Engineer: The target is a glutaredoxin from Straboviridae: MITIYGIPEEVGRCYSCKEAVRLCNEYGIEYKFIPVLYNTEDGFDYHRDTIISLAKLLNKQNLSIMYPQIFIDDKPVGGLSGLKSYIGDIYE

The starting binder is a nanobody: QVQLQESGGGLVQPGGSLRLSCAASGFTLSNMIMSWVRQAPGEGREWVSSILPTTGTPYYADSVKGRFTIARDNVKNTLYLLMDSLKSDDTAVYYCARKDILYPHEYSSWGQGTQVTVSS

Where is the site?

Analyst: It spans the target's strand residues L37 and F44 to Y46, helix residues R48, I51 and I52, and loops around V11, D42 and S64. Numbering is sequential along each chain, with no antibody scheme. All structures and binding effects here are inferred by computation, not observed.

Engineer: The starting design has no reliable pose, so its H105, in CDR3, has no assignable contacts. Weaker or stronger: the binder with H105G?

Analyst: Much stronger, by prediction, and it becomes the incumbent. The G105 backbone hydrogen-bonds to target D45. Removing the side chain probably gives the loop the room or flexibility to settle there.

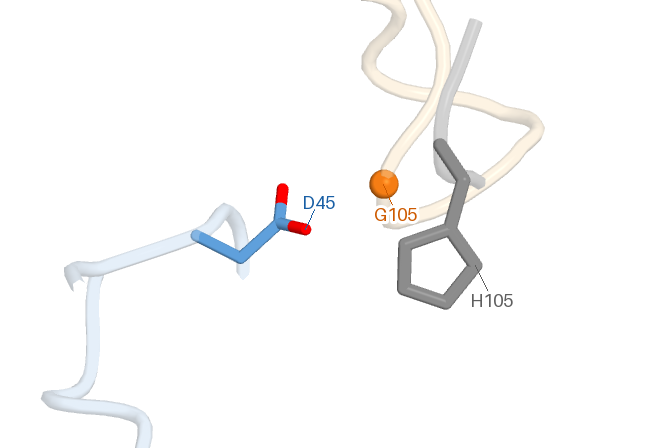
H105G beside target D45, with the old side chain in gray, the new residue in orange and target residues in blue. Each close-up shows one of several predicted models, with close polar atoms joined by dashes; only those that persist from model to model count as bonds in the text.

Engineer: G105E replaces that glycine, bonded to target D45, with glutamate. Does this variant hold on more tightly?

Analyst: Seemingly not; its predicted grip loosens sharply, and no dependable pose emerges. A side chain may again obstruct the loop, and this one could also repel the aspartate.

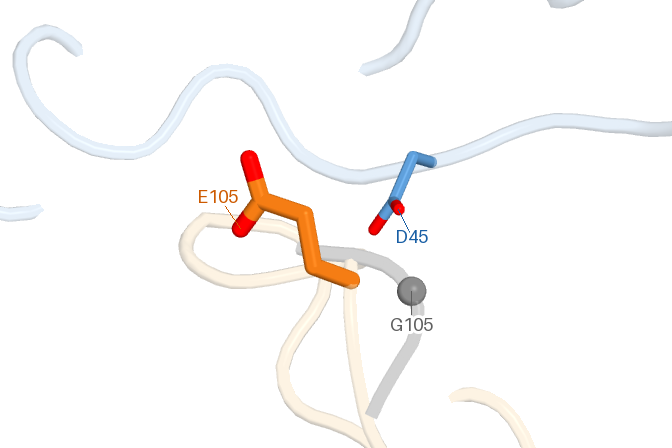
G105E laid onto the earlier design's pose, near target D45.

Engineer: Binder L102 rests against target I52 and L63, and its backbone hydrogen-bonds to target R48. Can L102A be regarded as beneficial?

Analyst: No, it is predicted to be highly detrimental, leaving the binder's placement uncertain. Alanine keeps the backbone but is probably too short to cover that hydrophobic patch.

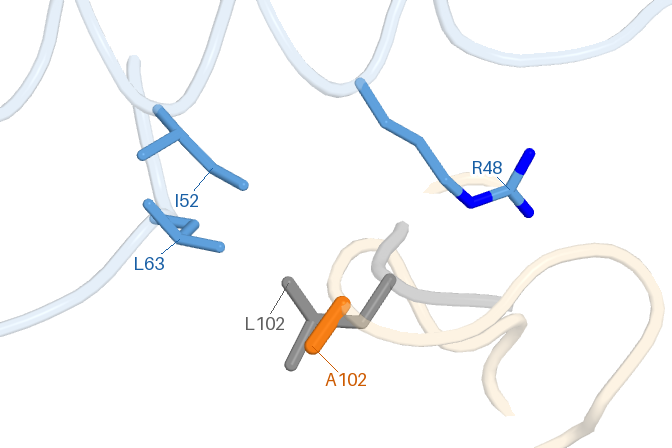
L102A with target R48, I52 and L63.

Engineer: G105R puts a positive side chain where the binder's glycine meets target D45. Weaker or stronger?

Analyst: Weaker, as modelled. The backbone bond survives, and binder M32 gains contact with target S64, but no salt bridge appears. Opposite charge apparently does not make up for losing glycine's compactness or flexibility.

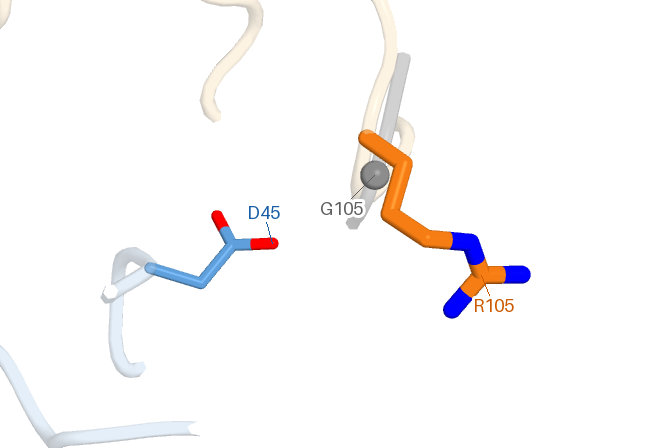
G105R next to target D45.

Engineer: In CDR2, T54 hydrogen-bonds to the backbone of target Y67. Does the T54I variant grip more tightly?

Analyst: Seemingly not; its computed hold loosens. Isoleucine touches target I7, M66 and Y67, but has no hydroxyl for the hydrogen bond. The added packing appears to be worth less than that polar link.

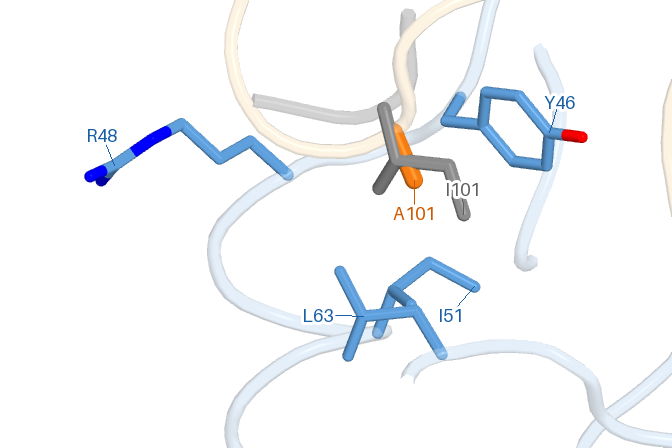
T54I among target I7, C14, M66 and Y67.

Engineer: N31, in CDR1, hydrogen-bonds to target S64 and lies against both it and I65. Does N31T benefit engagement?

Analyst: No, it is predicted to be inconsequential, so the incumbent keeps asparagine. Threonine loses the hydrogen bond while extending the packing to target M66, and the two effects may cancel.

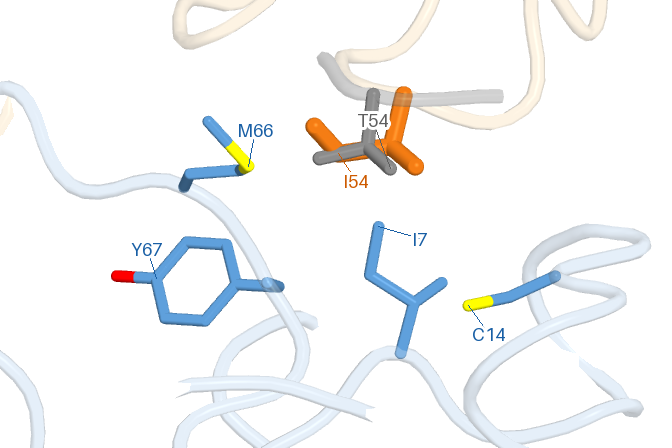
N31T alongside target S64, I65 and M66.

Engineer: Binder I101 nestles among target Y46, I51 and L63. Is the candidate with I101A weaker or stronger?

Analyst: Far weaker in the predictions, with no trustworthy pose. Alanine likely leaves a gap where isoleucine fills the space between aromatic and aliphatic side chains.

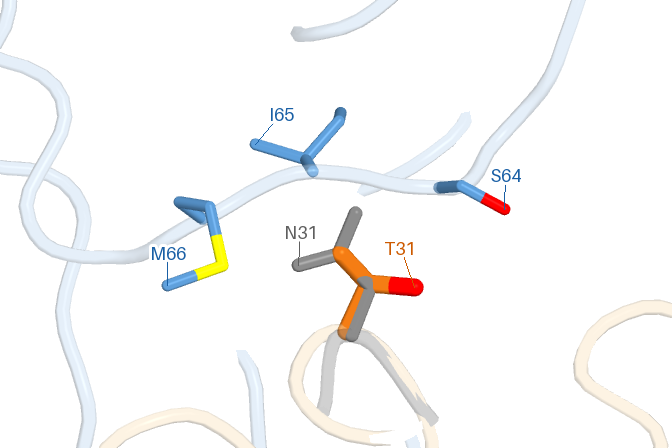
I101A with target Y46, R48, I51 and L63.

Engineer: I101R offers the same target residues a longer side chain. Does it hold on better than isoleucine?

Analyst: Apparently not; the expected grip is much looser, and the pose is again unresolved. Length alone seems insufficient, as this hydrophobic cluster offers little to compensate for burying a charge.

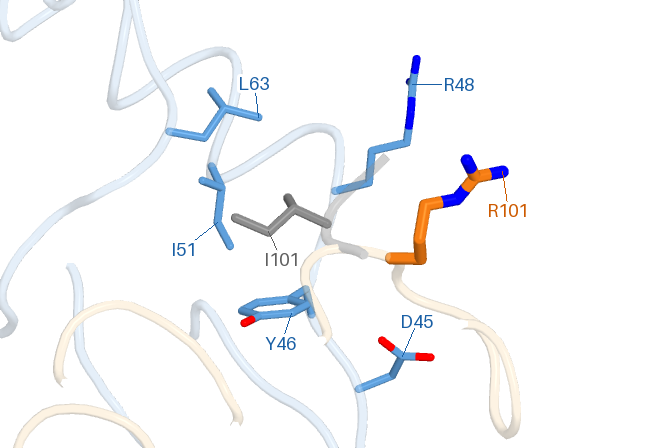
I101R laid onto the earlier design's pose, with target D45, Y46, R48, I51 and L63.

Engineer: I33, in CDR1, lies along target F44, D45 and Y46, with a backbone hydrogen bond to Y46. Can I33L count as beneficial?

Analyst: No, it is computed to be detrimental. Leucine keeps the bond and the aromatic contacts but loses target D45. Binder K99 also loses its contact with that aspartate, and binder T57 with target G12. Moving the side chain's branch point may shift how the binder sits.

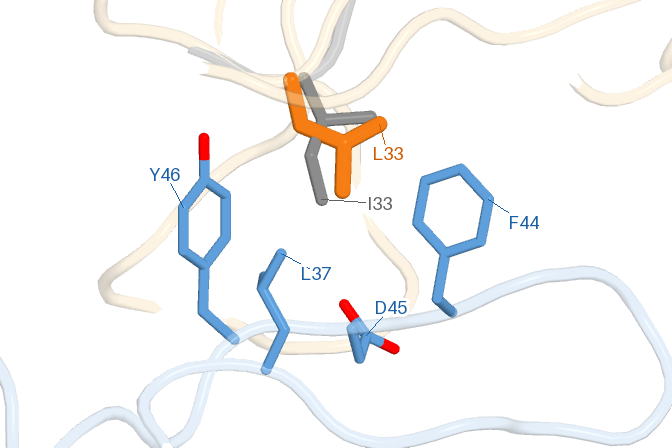
I33L against target L37, F44, D45 and Y46.

Engineer: Its neighbour in the binder, M32, only grazes target Y46. Weaker or stronger with M32V?

Analyst: Much weaker, by prediction, and without a settled pose. So faint a contact does not explain that. Methionine may support the shape of CDR1 in a way that branched valine cannot.

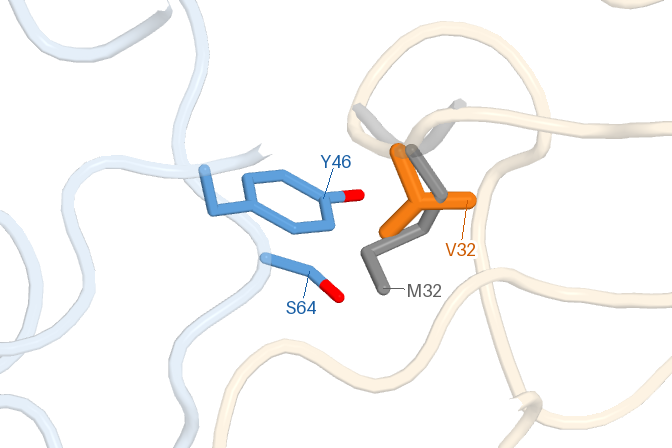
M32V near target Y46 and S64.

Engineer: P53, in CDR2, touches target L37. Does P53M tighten the hold?

Analyst: Seemingly not; the modelled hold slackens. Methionine finds no lasting contact. Binder W47 gains contacts with target D42 and G43, but binder N31, S50 and L52 lose theirs with target I65, F44 and V11, respectively. Proline's rigid ring may keep the loop aligned.

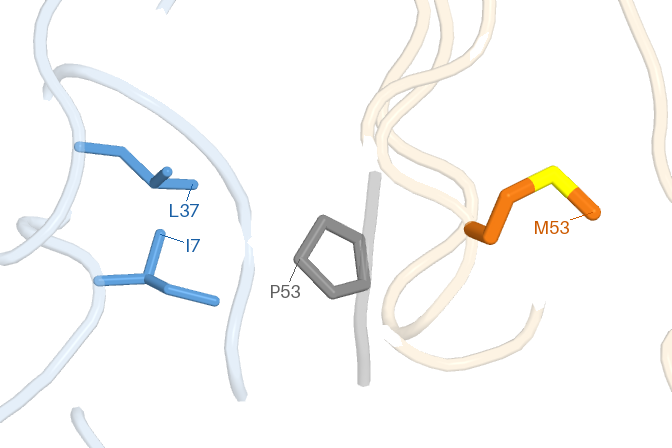
P53M with target I7 and L37.

Engineer: Y59, also in CDR2, hydrogen-bonds to the backbone of target V11 and leans on target F44. Is Y59T beneficial for engagement?

Analyst: Yes, it is predicted to be beneficial, making Y59T/H105G the incumbent. Threonine gives up the bond but touches target G43 as well as F44. The binder's framework residue W47 now meets target D42 and G43, hydrogen-bonding to the D42 backbone. The smaller residue plausibly lets that target loop approach.

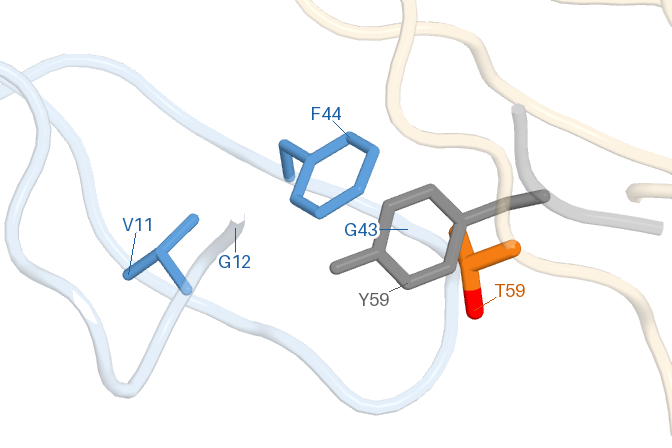
Y59T with target V11, G12, G43 and F44.

Engineer: In this incumbent, G105 still bonds through its backbone to target D45. Weaker or stronger: the binder with G105N?

Analyst: Far weaker, as computed. Asparagine makes no stable target contact. The backbone bond to target R48 passes from binder L102 to I101, and contact with target L37 passes from binder L52 to I33. Histidine, glutamate, arginine and asparagine all trail glycine, which suggests that this spot is best without a side chain.

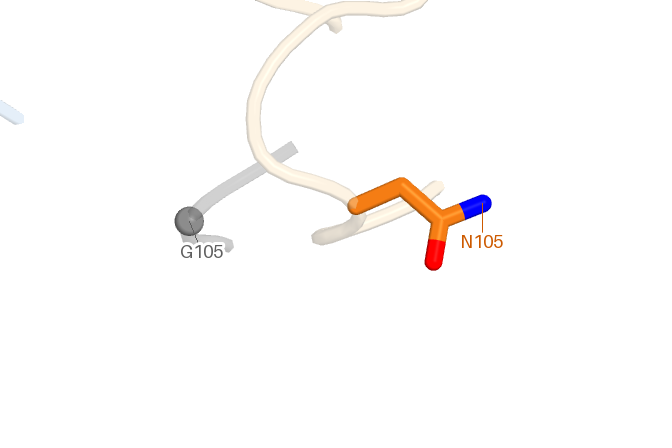
G105N with the old binder laid onto the new pose and no target residue close enough to draw.

Engineer: Binder L52 sits between target V11, L37 and F44. Does the L52F variant hold on more tightly?

Analyst: It seems not; its predicted grip weakens greatly, and it cannot be placed reliably. Phenylalanine is hydrophobic too, so the likely problem is fitting a broad, rigid ring into a space that suits leucine.

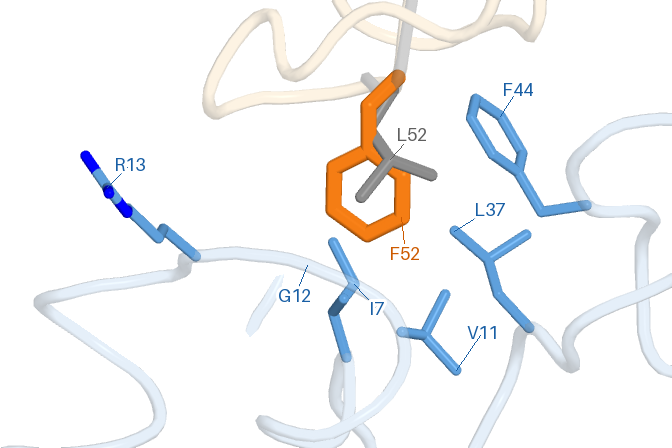
L52F amid target I7, V11, G12, R13, L37 and F44.

Engineer: E106, in CDR3, has no persistent contact with the target. Can reversing its charge with E106R be considered helpful?

Analyst: No, it is expected to make little difference, and it is not carried forward. Arginine finds no steady partner either, so charge here probably matters little to the interface.

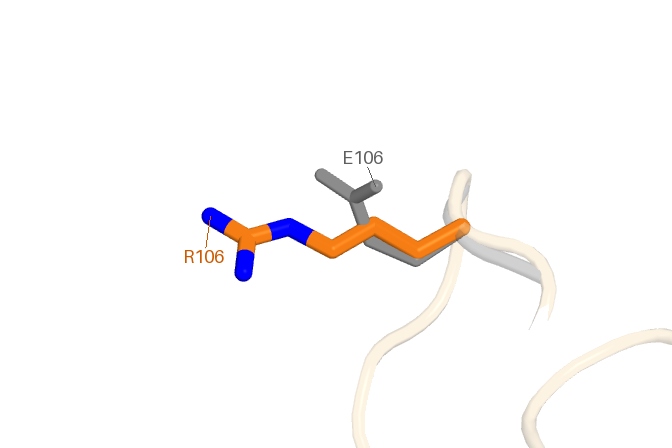
E106R, with no target residue near enough to show.

Engineer: L29, in CDR1, also lacks a regular partner on the target. Is the binder weaker or stronger with L29F?

Analyst: Much stronger, the predictions say, and L29F/Y59T/H105G becomes the incumbent. Phenylalanine makes no consistent target contact itself, but binder N31 gains a hydrogen bond to the backbone of target S64, and binder K99 forms a salt bridge with target D45. The effect looks indirect: the ring may pack within the nanobody and position its loops.

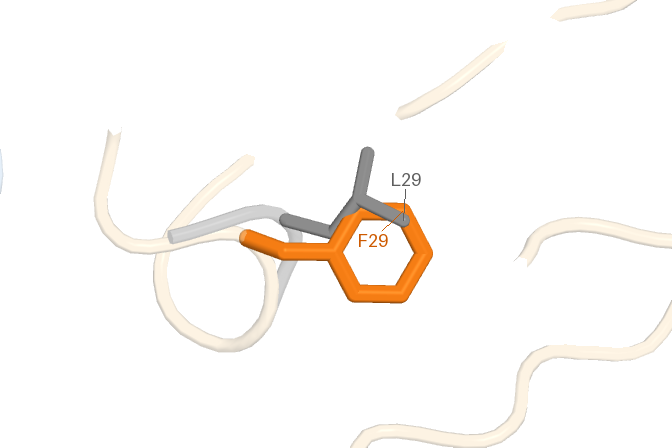
L29F, with no target residue within drawing range.

Engineer: S50, in CDR2, touches target F44. Can S50T be regarded as beneficial?

Analyst: No, it is modelled as strongly detrimental. Threonine keeps that contact and adds a hydrogen bond to the backbone of target D42, so the contacts do not account for the result. Its extra methyl group might crowd its neighbours.

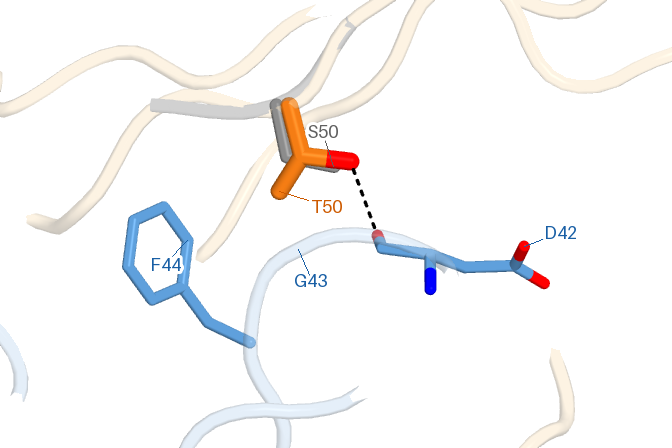
S50T beside target D42, G43 and F44.

Engineer: Binder I33 now rests on target F44 and Y46, keeping its backbone bond to Y46. Does I33T give a firmer hold?

Analyst: Seemingly not; the computed grip is far looser, with no convincing pose. Threonine branches like isoleucine but is smaller and polar. Taken with I33L, this suggests that both shape and hydrophobic bulk matter here.

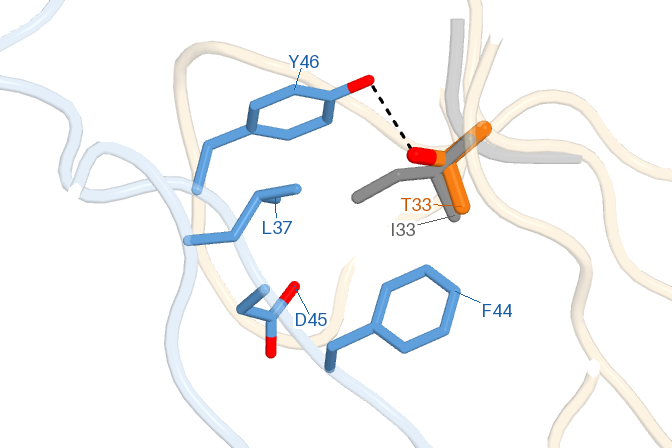
I33T with target L37, F44, D45 and Y46.

Engineer: Which candidate ranks best overall?

Analyst: L29F/Y59T/H105G, which ranks far above the start and has a confidently predicted interface. Its sequence is: QVQLQESGGGLVQPGGSLRLSCAASGFTFSNMIMSWVRQAPGEGREWVSSILPTTGTPTYADSVKGRFTIARDNVKNTLYLLMDSLKSDDTAVYYCARKDILYPGEYSSWGQGTQVTVSS

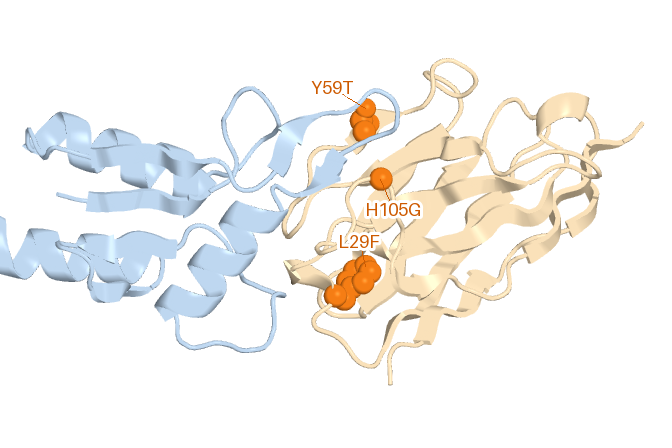
The whole final complex, with the target in pale blue, the binder in pale orange and side chains that differ from the start as orange spheres.

Engineer: What does this target want from a binder?

Analyst: The predictions favor closely fitted aliphatic side chains at the centre of the interface. Binder I33 covers target F44 and Y46, and binder L52 meets target V11, L37 and F44. Binder I101 and L102 share the patch formed by target Y46, I51, I52 and L63.

Around these, they favor polar links: binder N31 to target S64, binder K99 to target D45, and backbone bonds from binder I33, L102 and G105 to target Y46, R48 and D45, respectively. In the binder, they prefer glycine at 105, threonine over tyrosine at 59 and phenylalanine over leucine at 29, while keeping M32, S50, P53 and T54. N31T and E106R appear tolerated.

They disfavor a side chain at binder position 105, trimming 101 or 102, charge at 101, a reshaped or polar residue at 33, and extra bulk at 50 or 52. Even conservative mutations can be costly here, and added contacts alone do not mean stronger predicted binding.